Scientist: How does a nanobody grip a site where an aromatic loop lies among acidic and basic side chains? The target is a DUF6922 domain-containing protein from unclassified Spirochaetota.

Target sequence: MLYNFSMDSWINNLSPELFWDVLQSEINPEKHERWLVERVLQRGRWEDWLLVRANYGKNRLRNLSPQLKLDPKAENFLKIYCGT

Starting nanobody: QVQLQESGGGLVQAGGSLTLSCAVSGLSISTTNTGWFRQAPGKEREFVAAIRYIGGTTYYTDSVKGRFTISRDNAKNTVFLQMNSLKPEDTAVYYCAAPRVPGRPSPEPYDDPFYWGQGTQVTVSS

A model of the two together, with the target as the first chain:
């Protein structure tokens, strides 16, 4: 399996059950940012959220927020975090 | 065309056991990952357990580890969830799920990426 970036990606530190339906090694945080943020917000642990927060940052998450399809709980959480 | 049908739910006392089954048609579980989710009243649907078609790797949410076991019978195209040491907080409708595009990340955030069954009710009385 070949990557354009480090095998030590922060993706590998996310809860493995988030990736039950896909190959975790195929997830690229730039290409799959919407999928990944949606998955973590809806099914992740607090620790998974902390990784997303640290690696994307508040401004990127705020810009991404209108593009996400989230359940009501996750949508409200993100709105509160982003200040909207 | 794809159909997932859960069965085996019911009423059970705390500490008891149940086995859920998911009969799958229209796709092969030997080439598709499968999982179980549950939804308690007033809550969002949550992940319970999954099994990968390659290697049989299993995943569990923390609250069920050591109590629930996912398994499958490829010849019957059926997925199972053995639930032991049941607690009232396990009360929920349990859904079987399979990805619409087996083995690949879904880049489409607006589409439901899974097939779902109709669900089977599990009620655990104290």
């Amino acid at each position: 399996m070949l990557y354009n970036f480090s095998m030590d990606s922060w993706i590998n530190n996310l809860s493995p059950e988030l990736f039950w339906d896909v190959l975790q090694s195929e997830i690229n945080p730039e290409k799959h940012e919407r999928w990944l943020v949606e998955r973590v917000l809806q099914r992740g642990r607090w620790e998974d959220w902390l990784l997303v927060r640290a690696n994307y940052g508040k401004n990127r998450l705020r810009n991404l927020s209108p593009q996400l399809k989230l359940d009501p709980k996750a949508e409200n959480f993100l709105k509160i975090y982003c200040g909207t | 065309q794809v159909q997932l049908q859960e069965s085996g739910g019911g009423l059970v006392q705390a500490g008891g056991s149940l086995t859920l089954s998911c009969a799958v048609s229209g796709l092969s579980i030997s080439t598709t990952n499968t999982g179980w989710f549950r939804q308690a009243p007033g809550k969002e649907r949550e992940f319970v357990a999954a099994i990968r078609y390659i290697g049989g790797t299993t995943y569990y949410t923390d609250s069920v580890k050591g109590r629930f076991t996912i398994s499958r019978d490829n010849a019957k195209n059926t997925v199972f969830l053995q639930m032991n040491s049941l607690k009232p907080e396990d009360t929920a409708v349990y859904y079987c799920a399979a990805p619409r595009v087996p083995g690949r990340p879904s880049p489409e955030p607006y589409d439901d990426p899974f097939y779902w069954g109709q669900g089977t009710q599990v009620t655990v009385s104290s």

Colleague: It has to cover nonpolar surface without stranding polar groups. All structures and outcomes here are computed predictions, with nothing measured in an assay. Numbering runs sequentially along each chain.

At the start, binder residues Asn33, Phe37, Phe47, Ala50, Tyr59, Pro99 and Phe114 surround target Trp20, and binder Arg52 hydrogen-bonds to that loop's backbone. Each step is compared with the template, the best design so far.

Scientist: What does Gly35→Leu/Phe114→Tyr do, in CDR1 and CDR3?

Colleague: It scores far below the starting design. Binder Gly35 grazes target Trp20, and Phe114 rests against target Trp20 and Asp21. The variant has no reliable pose. Added bulk may crowd the tryptophan, but neither change can be blamed alone.

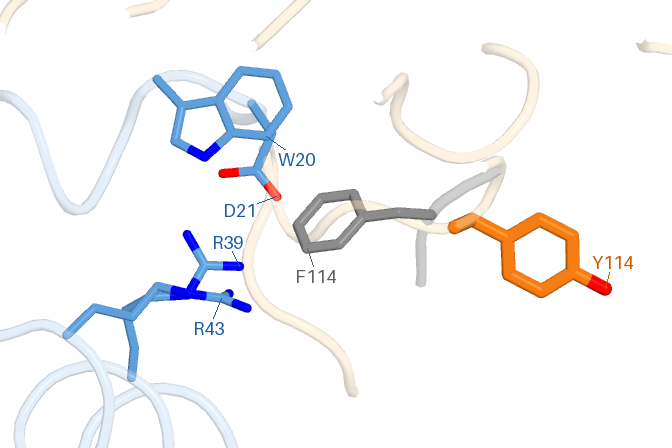
Phe114→Tyr laid onto the earlier pose, with the old side chain gray, the new one orange, and target Trp20, Asp21, Arg39 and Arg43 blue. Here and below, any dashes link polar atoms that lie close in one sampled model; the discussion ignores those that don't recur across predictions.

Scientist: And Tyr59→Phe/Pro99→Val, in CDR2 and CDR3?

Colleague: Predicted affinity is much lower. Tyr59 normally covers target Pro16, Glu17 and Trp20, while Pro99 meets Trp20 and Asp21. This variant cannot be placed with confidence either, so the missing hydroxyl and the lost proline rigidity both remain suspects.

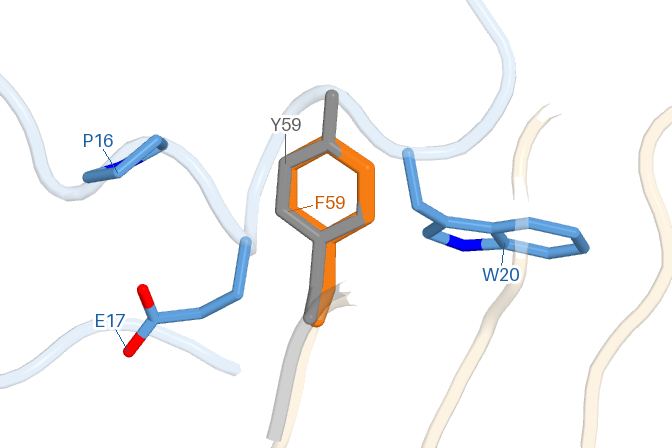
Tyr59→Phe beside target Pro16, Glu17 and Trp20.

Scientist: What about Gly103→Asp in CDR3?

Colleague: That is predicted to boost binding, and it becomes the template. Glycine only brushes target Asp21 and Leu23, whereas aspartate lies against Leu23 and makes a backbone-to-backbone hydrogen bond with Asp21. No salt bridge appears, so the gain may come from steadying a flexible loop.

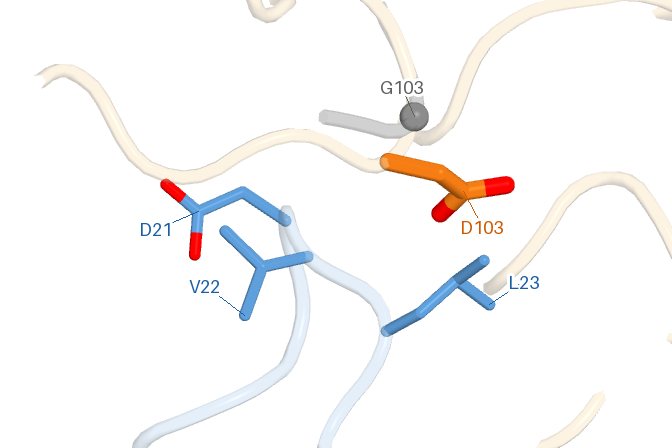
Gly103→Asp with target Asp21, Val22 and Leu23.

Scientist: How does Arg104→Gln/Tyr110→Asp fare, in the same loop?

Colleague: It scores above the template, and both changes carry forward. Position 104 skims target Asp21 and Val22 either way, and Asp110 touches target Lys69 less than tyrosine does. The contacts don't explain the gain, though a more negative loop may suit the target's nearby basic residues.

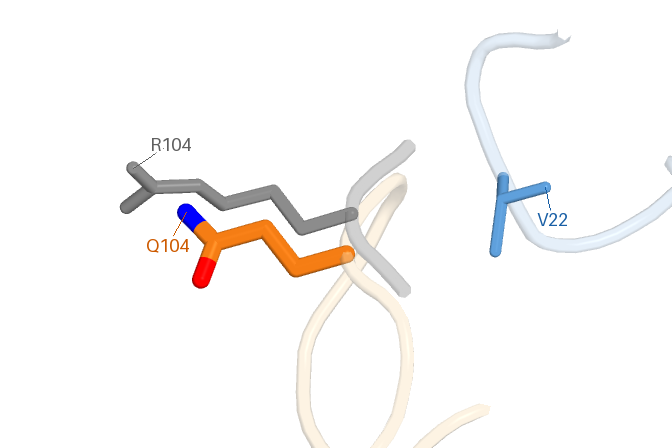
Arg104→Gln near target Val22.

Scientist: What comes of Thr34→Ile/Ser106→Val/Pro109→Ser, in CDR1 and CDR3?

Colleague: The set is computed to be favorable and joins the template. Pro109 simply leans on target Arg34. Ser109 hydrogen-bonds to target Arg34, Glu38 and the Gln67 backbone, bonds to Glu38 through its own backbone too, and contacts Leu68. Nearby, binder Pro107 settles on target Arg34 and Trp35, and the backbone of binder Glu108 bonds to Glu38.

Val106 trades serine's backbone bond to Arg34 for a light touch on Trp35, while binder position 34 still only grazes Trp20. Ser109 looks the likeliest contributor, since serine offers a hydroxyl and a backbone NH that proline lacks, but its effect isn't isolated.

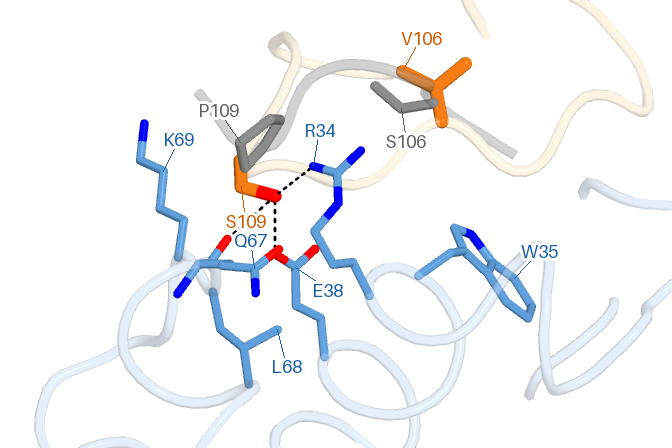
Pro109→Ser/Ser106→Val among target Arg34, Trp35, Glu38, Gln67, Leu68 and Lys69.

Scientist: And Ile54→Ser/Val106→Ser/Pro107→Asp?

Colleague: It scores about level, so the template stays. Position 54, in CDR2, has no lasting target contact in either form, and 106 still skims target Trp35. Asp107 gives up proline's packing and just brushes target Arg34. Binder Glu108 loses its contacts with Glu38 and Lys69, and Ser109 its bond to Arg34, at no evident net cost.

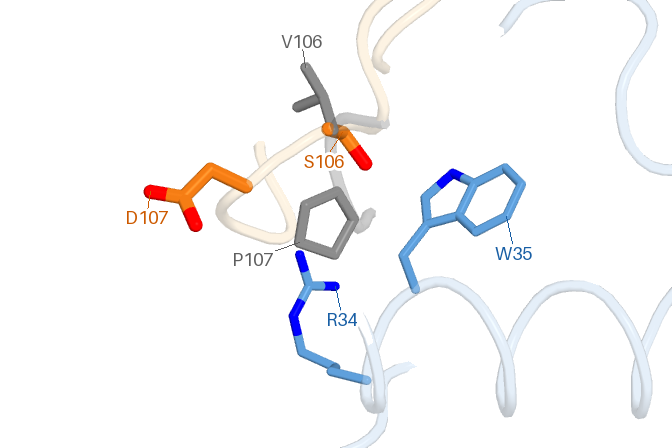
Pro107→Asp/Val106→Ser near target Arg34 and Trp35, with the old binder laid onto the new pose.

Scientist: What does Asn33→Ser do in CDR1?

Colleague: Predicted affinity is essentially unchanged, and Asn33 stays. Both side chains touch target Trp20 and hydrogen-bond to its backbone, so either small polar residue seems to serve in this setting.

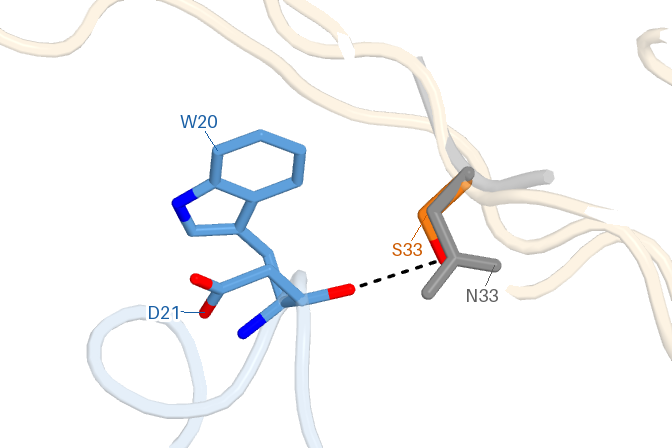
Asn33→Ser beside target Trp20 and Asp21.

Scientist: How about Asp103→Tyr?

Colleague: It is predicted to diminish binding sharply. Tyrosine loses the backbone bond with target Asp21 and hardly reaches Leu23. Binder Pro105 also leaves target Val22, and Pro107 leaves Arg34 and Trp35. Since both glycine and aspartate are accommodated here, the large ring probably disturbs how the loop sits.

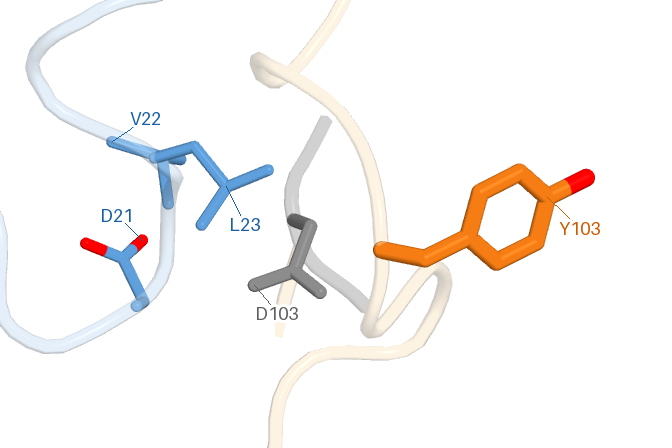
Asp103→Tyr with target Asp21, Val22 and Leu23.

Scientist: And Val106→Ser/Pro107→Asp, keeping Ile54?

Colleague: The pair scores about the same as the template and isn't kept. Ser106 grazes target Trp35, Asp107 grazes Arg34, and the same Glu108 and Ser109 contacts vanish as in the version with Ser54. That suggests position 54 matters little.

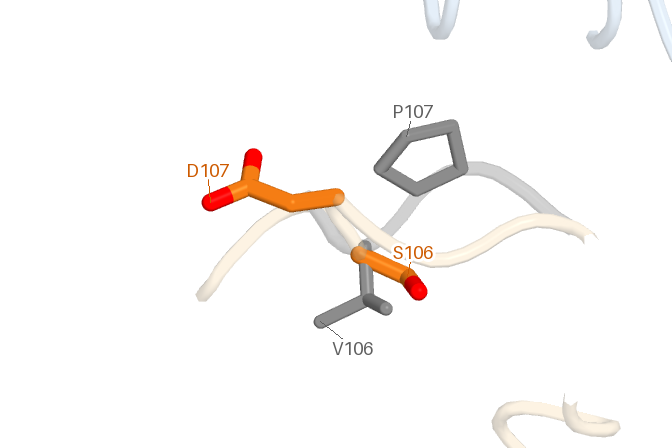
Pro107→Asp/Val106→Ser, with the old binder laid onto the new pose.

Scientist: What happens with Asn33→Ser/Pro107→Asp?

Colleague: This step is computed to be unfavorable. Asp107 stays against target Arg34 and Trp35 and even adds a salt bridge to Arg34. However, Ser33 now touches Trp20 without bonding to its backbone, binder Glu108 and Ser109 lose their backbone bonds to Glu38, and Ser109 loses its bond to Arg34. Each change is tolerated elsewhere, so the cost may come from loosening two regions together.

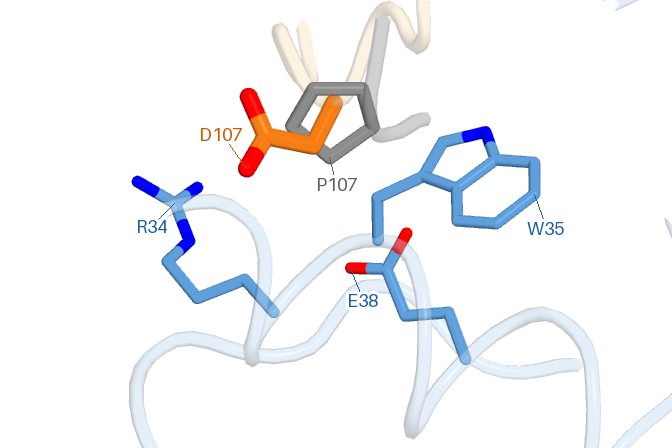
Pro107→Asp beside target Arg34, Trp35 and Glu38.

Scientist: And Ile54→Ser/Val106→Ser?

Colleague: Predicted affinity holds about steady, and the template stands. Position 54 still lacks a stable contact, and 106 still skims target Trp35. Binder Asp103 gains a backbone bond with target Leu23, while Pro107's packing and Glu108's bond to Glu38 disappear. Those contacts again look expendable.

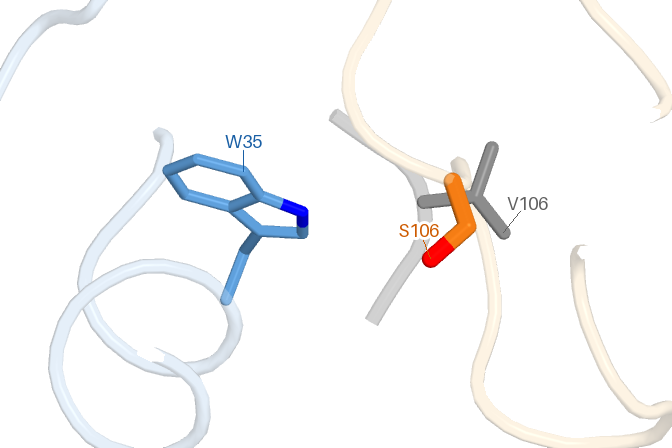
Val106→Ser near target Trp35.

Scientist: What is the effect of Asn33→Tyr/Pro107→Gln/Ser109→Gln?

Colleague: Predicted affinity is far lower. Tyr33 lies against target Trp20 and Asp21, but both it and binder Arg52 lack the template's bonds to the Trp20 backbone. Gln107 replaces proline's packing with hydrogen bonds to target Arg34 and the Lys31 backbone. Gln109 exchanges serine's network for a bond from its backbone to target Lys69. The larger side chains may not fit, though their effects can't be separated.

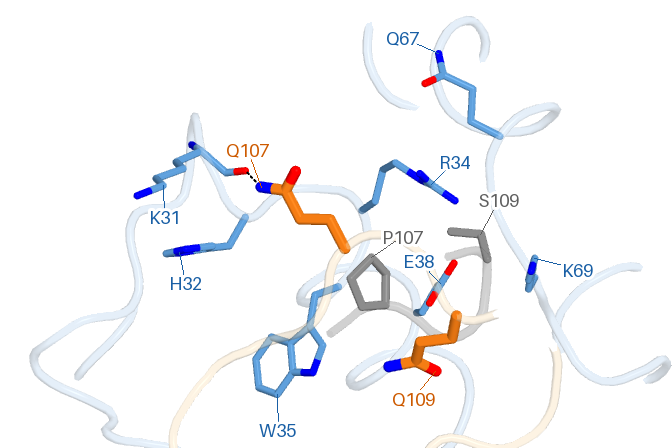
Pro107→Gln/Ser109→Gln among target Lys31, His32, Arg34, Trp35, Glu38, Gln67 and Lys69.

Scientist: What about Val106→Pro?

Colleague: It is computed to be roughly neutral, so valine stays. Proline sits more fully on target Trp35, and binder Glu108 swaps its bond to Glu38 for a salt bridge with Arg34, but Pro107 comes off Arg34 and Trp35. The loop seems to exchange one set of contacts for a comparable one.

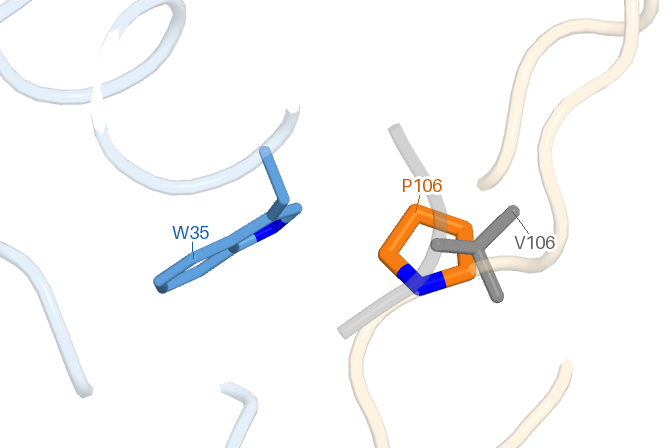
Val106→Pro near target Trp35.

Scientist: How does Asn33→Arg/Pro105→Val/Val106→Asp do?

Colleague: It scores far below the template, with no dependable pose. In the template, Asn33 bonds to the target's Trp20 backbone, and Pro105 nestles among target Val22, Ile27, His32 and Trp35. A long arginine or the loss of that proline could spoil the fit, though the new charge at 106 can't be excluded.

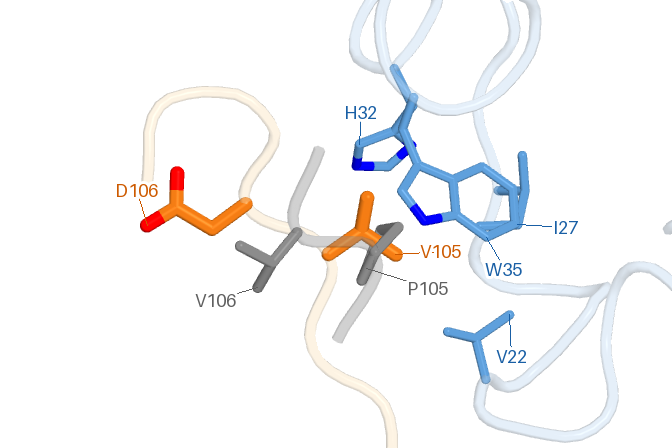
Pro105→Val/Val106→Asp with target Val22, Ile27, His32 and Trp35.

Scientist: And Pro99→Asp/Pro105→Ile?

Colleague: Together they are predicted to diminish binding greatly. Where Pro99 rests on target Trp20 and Asp21, Asp99 puts a negative charge beside Asp21, which probably repels it. Ile105 keeps target Val22, Ile27 and His32 but trades Trp35 for Glu26. Binder Asn33 loses its hydrogen bond and Pro107 its packing, and a new salt bridge from binder Asp110 to target Lys69 doesn't compensate. Either change could be responsible.

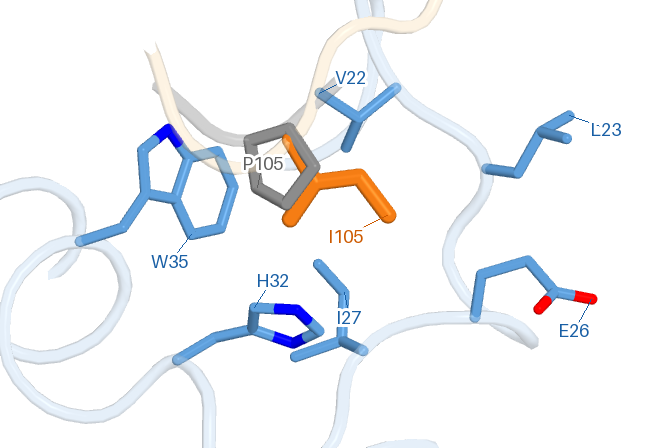
Pro105→Ile among target Val22, Leu23, Glu26, Ile27, His32 and Trp35.

Scientist: What does Ile34→Trp/Tyr59→Thr do?

Colleague: It scores below the template. Binder position 34 still only skims target Trp20, while Thr59 keeps target Glu17 but loses Pro16 and Trp20. The nanobody shifts: its Glu44 gains a salt bridge to target Lys73, its Phe37 leaves target Arg43, and its Asp103 loses the bond with Asp21. Threonine may be too short to replace the ring, or the bulk at 34 may distort the binder.

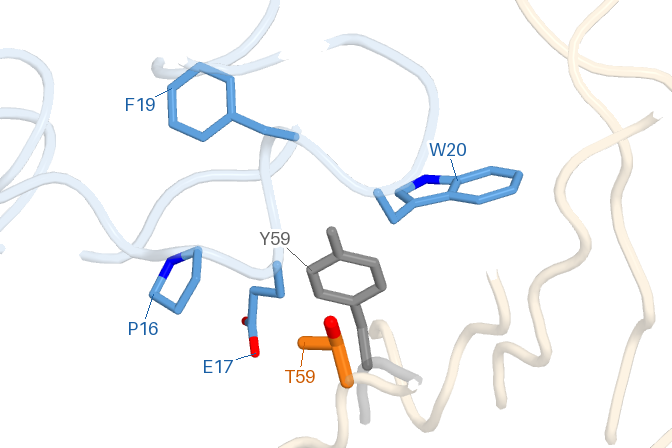
Tyr59→Thr beside target Pro16, Glu17, Phe19 and Trp20.

Scientist: How about Tyr59→His/Pro105→Thr/Phe114→Val?

Colleague: That step is computed to be strongly unfavorable. His59 loses target Trp20, Val114 loses Asp21, and Thr105 merely brushes Val22. Binder Val106 moves onto target Ile27, His32 and Trp35, but Asn33's packing on Trp20 and Asp103's bond with Asp21 go. Thinner cover around the tryptophan is a plausible cause, with no single change isolated.

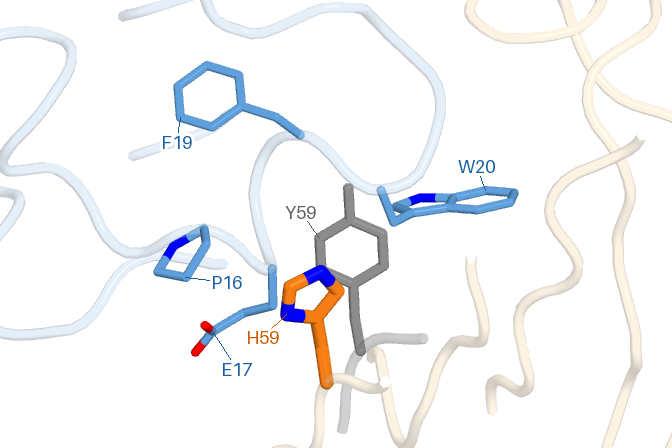
Tyr59→His beside target Pro16, Glu17, Phe19 and Trp20.

Scientist: And Arg52→Val in CDR2?

Colleague: Predicted affinity is much lower. Arginine hydrogen-bonds to the backbone of target Phe19, Trp20 and Val22, while valine scarcely reaches Trp20. Binder Asp103, Glu108 and Ser109 lose contacts too. Arginine's reach and hydrogen-bond donors probably hold the target loop in register, which a short nonpolar side chain cannot do.

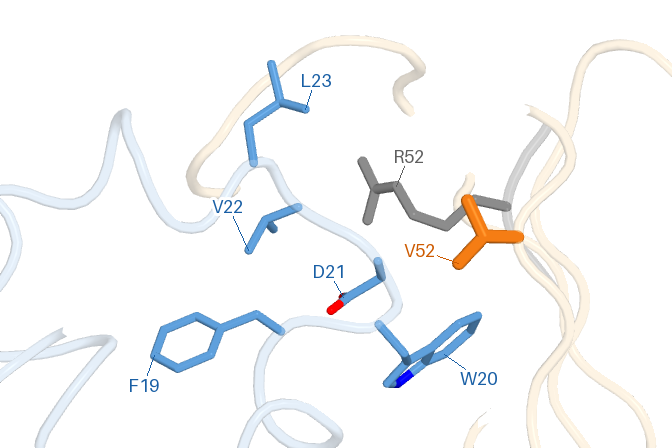
Arg52→Val with target Phe19, Trp20, Asp21, Val22 and Leu23.

Scientist: Which design is best overall?

Colleague: The template carrying Thr34→Ile/Gly103→Asp/Arg104→Gln/Ser106→Val/Pro109→Ser/Tyr110→Asp. It scores far above the start, and its interface is confidently predicted.

Final nanobody: QVQLQESGGGLVQAGGSLTLSCAVSGLSISTTNIGWFRQAPGKEREFVAAIRYIGGTTYYTDSVKGRFTISRDNAKNTVFLQMNSLKPEDTAVYYCAAPRVPDQPVPESDDDPFYWGQGTQVTVSS

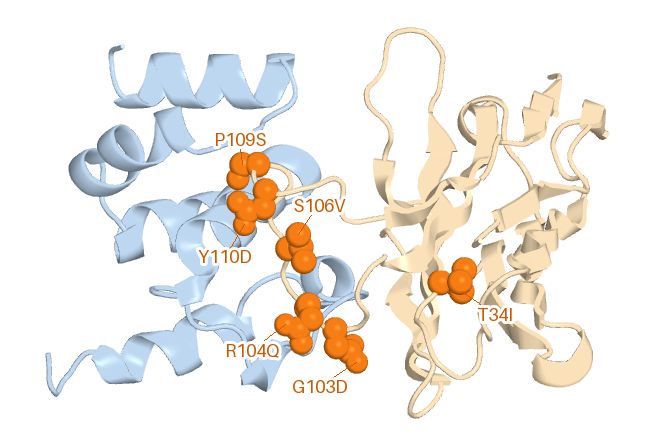
The final complex, with the target pale blue, the binder pale orange and the side chains that differ from the start as orange spheres.

Scientist: So what does this target want from a binder?

Colleague: The predictions favor enclosing target Trp20 with binder Phe37, Phe47, Tyr59, Pro99 and Phe114, while Arg52 and a small polar residue at 33 bond to that loop's backbone. Further along CDR3, they favor aspartate at 103, proline at 105 against the nonpolar patch, serine at 109 beside target Arg34 and Glu38, and Gln104 together with Asp110, which ends up in a salt bridge with Arg34. Single changes support Arg52 and Asp103, whereas the case for most others rests on contacts or combined changes.

Binder positions 54 and 106, and to a lesser degree 107, allow some variation. The predictions disfavor bulk at 33 or 103, an acid at 99 beside target Asp21, losing Arg52, and combinations that replace the rings around Trp20 or the proline at 105.